Client: The target is NTP pyrophosphohydrolase MazG-like domain-containing protein: MADLQQLIKNIEQWAEDRNLIEGSTPKKQFIKLMEEFGELCSGVAKNKPDVIKDSIGDCFVVMVILAKQNHIDSVLETISNLDSFQPVFKLDVEEIIAETVVSLGMLASELMGQNLEMPTKVDAIFGCPCVSLKLISRKYNLMLTDCVQAAWDEIKDRKGRMIDGVFVKEGDL

The starting minibinder is: SKEENEKAFNAFLENAIKFVKKLAEDAENVKPENRVKWLQEILTVAKFLYKFAENPDVIKKFEELIKLIKDLMEKYAKQ

Consultant: All structures and binding effects here are predictions, not experimental measurements.

Client: Binder Asn5 rests against target Phe85 and Gln86, while binder Glu6 has no steady partner. In which direction does N5D+E6N push binding?

Consultant: Sharply upward, by prediction, making this the template, the design that further substitutions build on. Asp5 keeps both contacts, and Asp5 and Asn6 hydrogen-bond to the target backbone at Gln86 and Val88, respectively. These short polar side chains probably secure that loop, though their contributions can't be separated.

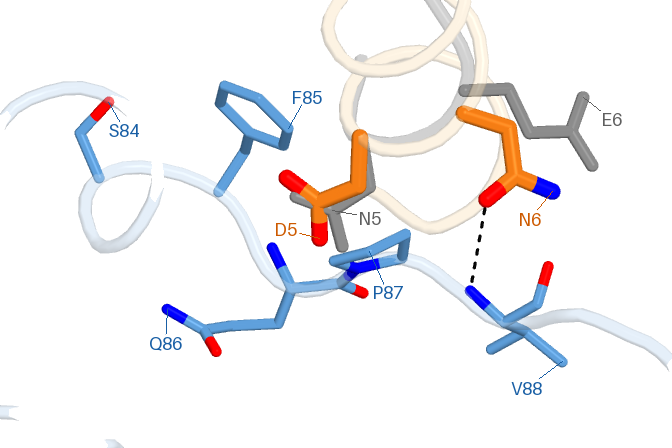
N5D+E6N beside target Ser84 to Val88, with old side chains gray, new ones orange and target residues blue. These views use one predicted model apiece and draw its polar contacts as dashes; the description keeps to bonds found in a majority of the models.

Client: Could D5R, replacing the aspartate bonded to target Gln86, give a tighter hold?

Consultant: No, a far looser predicted hold. No reliable pose emerges, so I can only infer that the long, positive arginine fits poorly there.

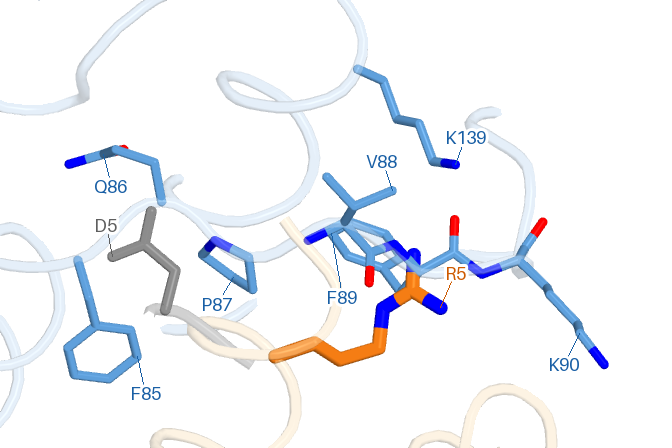
D5R laid onto the template's pose, near target Phe85 to Lys90 and Lys139.

Client: Binder Lys2, in helix 1, makes no lasting contact. What would you expect from K2E?

Consultant: Expect stronger binding, probably; this becomes the template. Glu2 meets target Val88, although binder Phe12 leaves target Thr78. The new contact or the charge reversal may help.

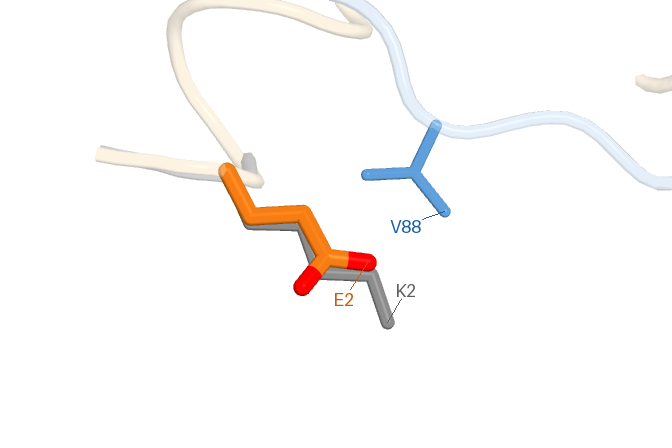
K2E beside target Val88.

Client: In helix 2, binder Phe48 touches target Glu99, Cys128 and Val131. Which way does F48Y push binding?

Consultant: Downward, in the model. Tyr48 hydrogen-bonds to target Cys128 and Ser132 but loses Val131, and binder Phe9 loses target Leu82. The new bonds apparently don't repay burying a hydroxyl and giving up nonpolar packing.

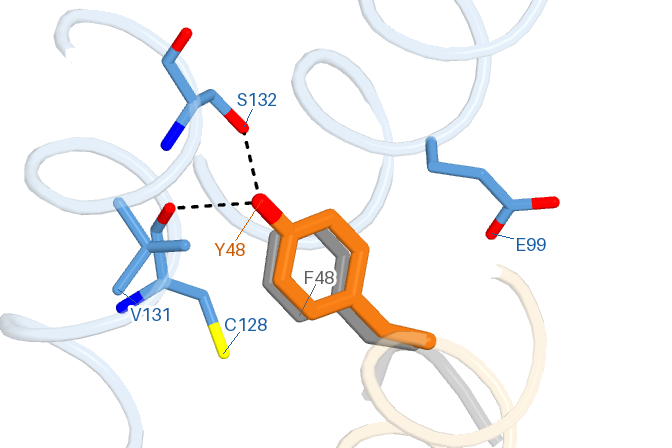
F48Y among target Glu99, Cys128, Val131 and Ser132.

Client: Binder Phe12 contacts target Leu82 and Val131; binder Phe52 contacts target Phe89, Leu91, Ile96 and Leu135. Could F12T+F52L tighten the hold?

Consultant: No, the computed hold is much looser. Thr12 reaches only target Phe85, and Leu52 only Leu135. Both smaller side chains probably leave hydrophobic surface uncovered, but either could dominate the loss.

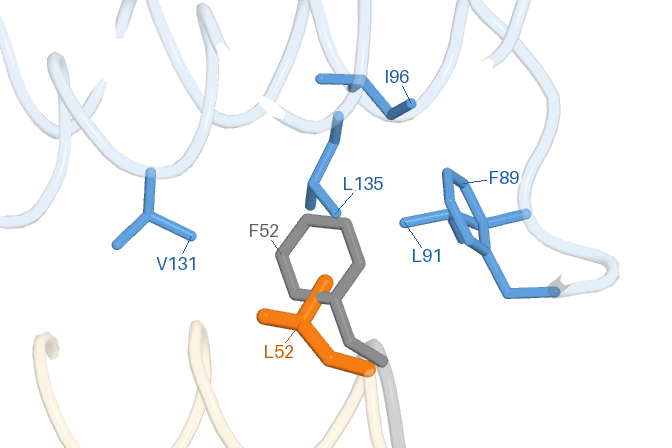
F52L with target Phe89, Leu91, Ile96, Val131 and Leu135.

Client: What would you expect from F12Y+V45E, changing that same Phe12 and binder Val45, which lies against target Met106 and Cys128?

Consultant: Expect weaker binding, likely. The binder shifts, Tyr12 only grazes the target, and binder Glu2 and Asn6 lose target Val88. Glu45 adds target Ile125, but a charge in such nonpolar surroundings may be costly, as may the new hydroxyl on Tyr12.

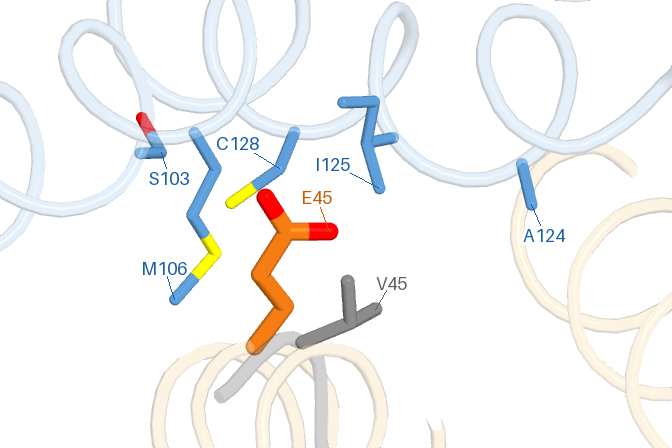
V45E near target Met106, Ala124, Ile125 and Cys128.

Client: Binder Asp26, in helix 1, leans on target Met118. In which direction does D26S move binding?

Consultant: Steeply downward, the prediction says. Ser26 hardly reaches Met118, while binder Phe12 regains target Thr78. These small changes don't explain so large a drop.

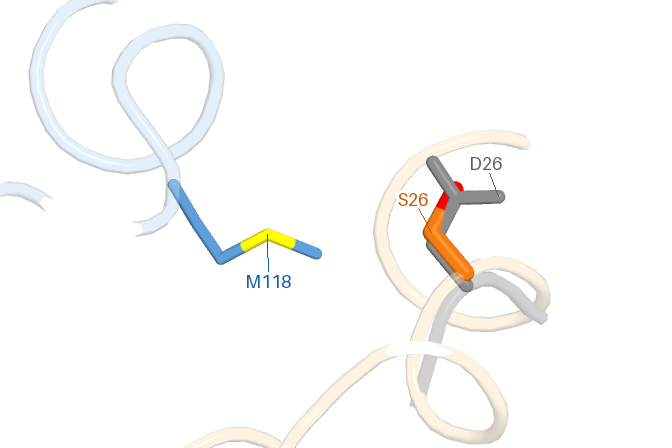
D26S beside target Met118.

Client: Binder Glu2 touches target Val88. Could E2L give a tighter hold?

Consultant: No, the modelled hold stays similar, and the template keeps Glu2. Leucine touches Val88 too, suggesting that a negative charge isn't essential here.

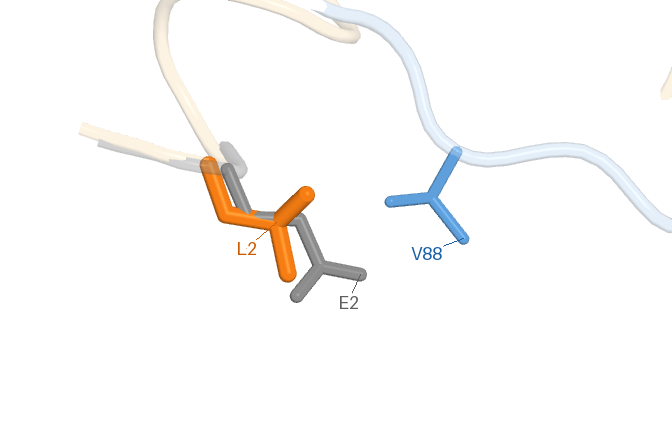
E2L beside target Val88.

Client: Binder Asn6 bonds to target Val88's backbone, and binder Val45 meets target Met106 and Cys128. What would you expect from N6E+V45L?

Consultant: Expect much weaker binding, likely. Glu6 touches Val88 without the hydrogen bond, and Leu45 merely brushes the target. Glutamate lacks asparagine's amide donor, and leucine may fit poorly; this design can't apportion the blame.

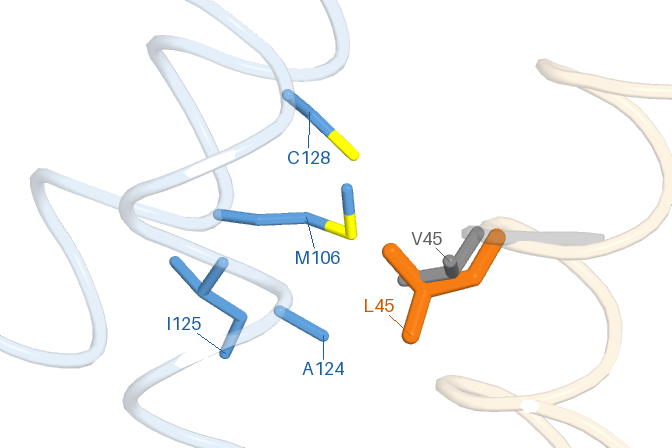
V45L near target Met106, Ala124, Ile125 and Cys128.

Client: Binder Asn15 has no stable contact, while binder Trp38, in helix 2, lies against target Met118 and Lys121. Where does N15D+W38Y push binding?

Consultant: Upward, by prediction, and both substitutions enter the template. Tyr38 keeps both partners, and Asp15 still has none. Binder Val30 gains target Met118, and binder Phe12 gains target Thr78. The smaller ring may let the binder settle closer, though the added charge could also matter.

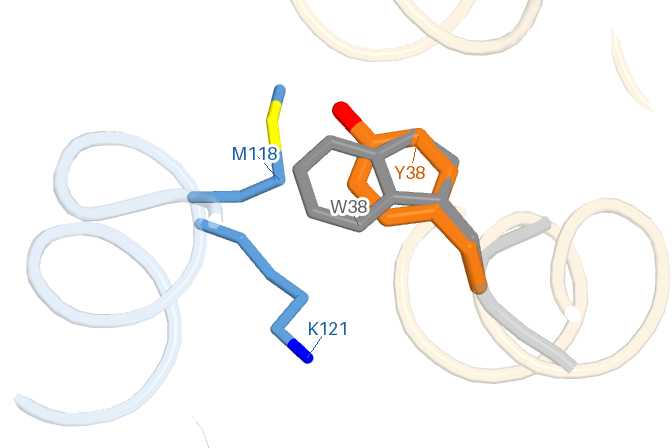
W38Y with target Met118 and Lys121.

Client: Could F48L tighten the hold, replacing the ring against target Glu99, Cys128 and Val131?

Consultant: No, the predicted hold is similar, so Phe48 stays. Leu48 trades target Val131 for Val102 and Ser103, and neighboring contacts rearrange. Given the tyrosine result, nonpolar character seems more important here than a ring.

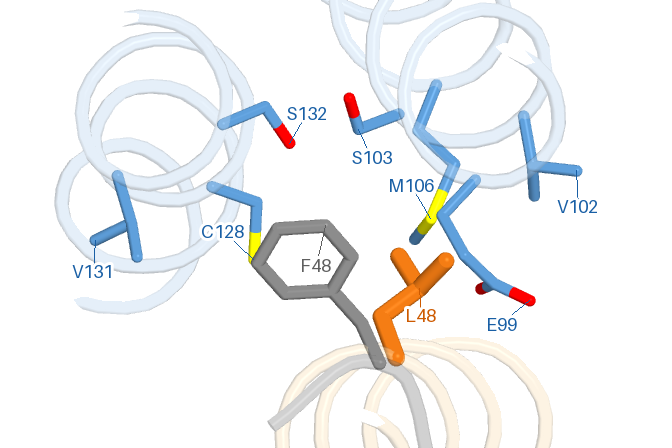
F48L among target Glu99, Val102, Ser103, Cys128 and Val131.

Client: Binder Phe9, in helix 1, nestles among target Leu82, Phe85, Pro87 and Leu135. What would you expect from F9I?

Consultant: Expect far weaker binding. Ile9 retains only Leu82 and Pro87, and binder Phe52 loses target Phe89 and Ile96. A new backbone hydrogen bond from binder Lys31 to target Glu117 doesn't compensate. Isoleucine probably lacks the reach to span this patch.

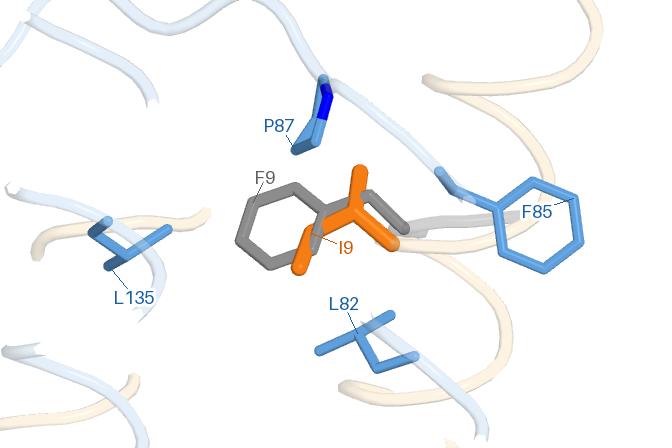
F9I among target Leu82, Phe85, Pro87 and Leu135.

Client: Glu54, in a binder loop, touches target Phe89 and Lys90 and hydrogen-bonds to the latter's backbone. Which way does E54Y push binding?

Consultant: Strongly downward, as computed. Tyr54 loses those contacts and only skims target Val88. The bulky ring presumably can't reproduce the carboxylate's grip on the backbone.

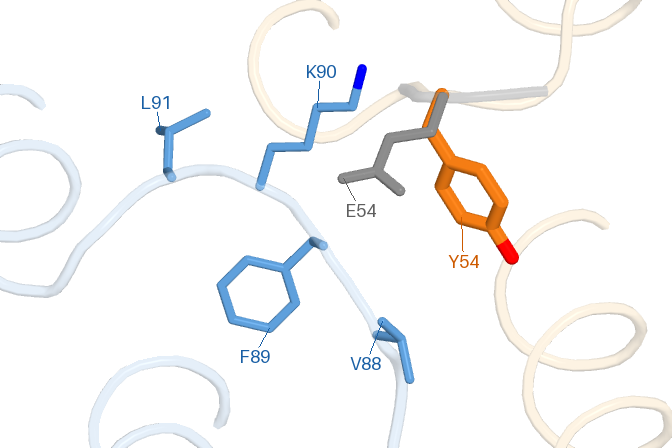
E54Y beside target Val88 to Leu91.

Client: Could F9G give a tighter hold, removing the ring that meets target Leu82, Phe85, Pro87 and Leu135?

Consultant: No, a far looser one is predicted. Gly9 has no steady contact, and binder Glu2 and Asp5 lose interactions with the target loop. Glycine likely leaves a cavity and may destabilize helix 1.

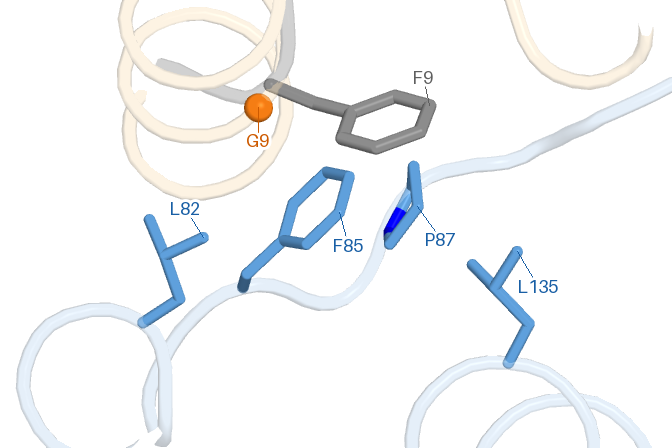
F9G among target Leu82, Phe85, Pro87 and Leu135.

Client: Binder Glu2 touches target Val88, and binder Val45 now sits against target Ala124 and Cys128. What would you expect from E2L+V45L?

Consultant: Expect weaker binding, likely. Leu2 keeps Val88, but Leu45 loses Cys128, and binder Phe9, Phe12 and Phe48 each lose a partner. Since E2L alone is neutral on an earlier template, V45L is the likelier cause, perhaps because its extra bulk wedges the helices apart.

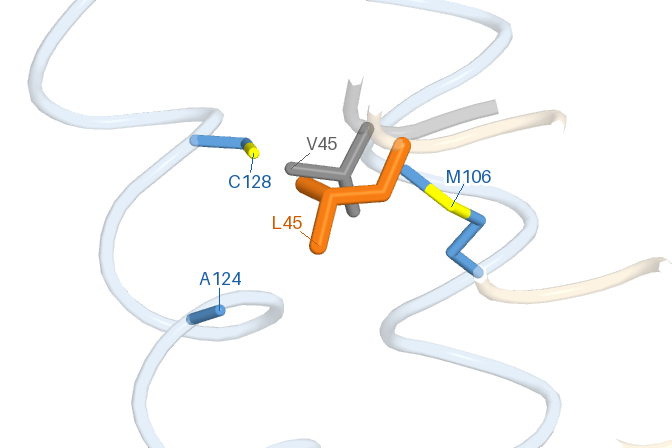
V45L near target Met106, Ala124 and Cys128.

Client: Which design is best overall?

Consultant: The template carrying K2E+N5D+E6N+N15D+W38Y, predicted to bind far better than the starting design: SEEEDNKAFNAFLEDAIKFVKKLAEDAENVKPENRVKYLQEILTVAKFLYKFAENPDVIKKFEELIKLIKDLMEKYAKQ

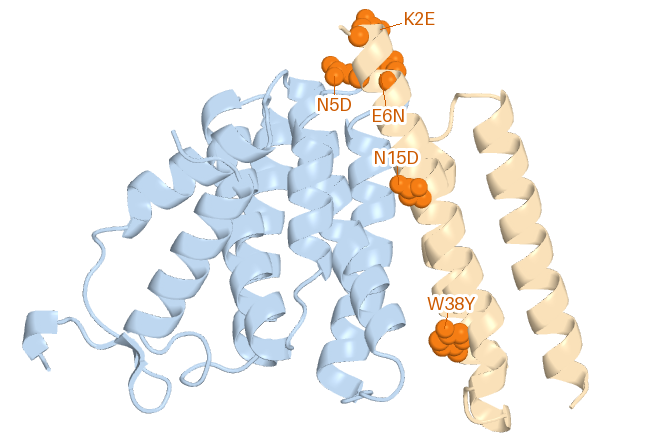
The final complex, with the target pale blue, the binder pale orange and substituted side chains as orange spheres.

Client: What does this target want from a binder?

Consultant: The predictions favor a hydrophobic center with polar anchors alongside. Binder Phe9 has the clearest case, spanning target Leu82, Phe85, Pro87 and Leu135. Binder Phe12 and Phe52 extend that surface, though their evidence comes from paired substitutions. Near target Cys128, binder position 48 accepts phenylalanine or leucine, while 45 seems to prefer compact valine.

Along the target loop, the predictions favor binder Asp5, Asn6 and Glu54, which hydrogen-bond to the backbone of Gln86, Val88 and Lys90. Binder position 2 takes glutamate or leucine. Toward target Met118, they favor keeping binder Asp26, for unclear reasons, and adopting Tyr38 together with Asp15.

They disfavor shrinking binder Phe9, arginine at 5, serine at 26, tyrosine at 48 or 54, and probably extra bulk or charge at 45. Here, hydrogen bonds seem to pay along the loop, but not where they displace hydrophobic packing.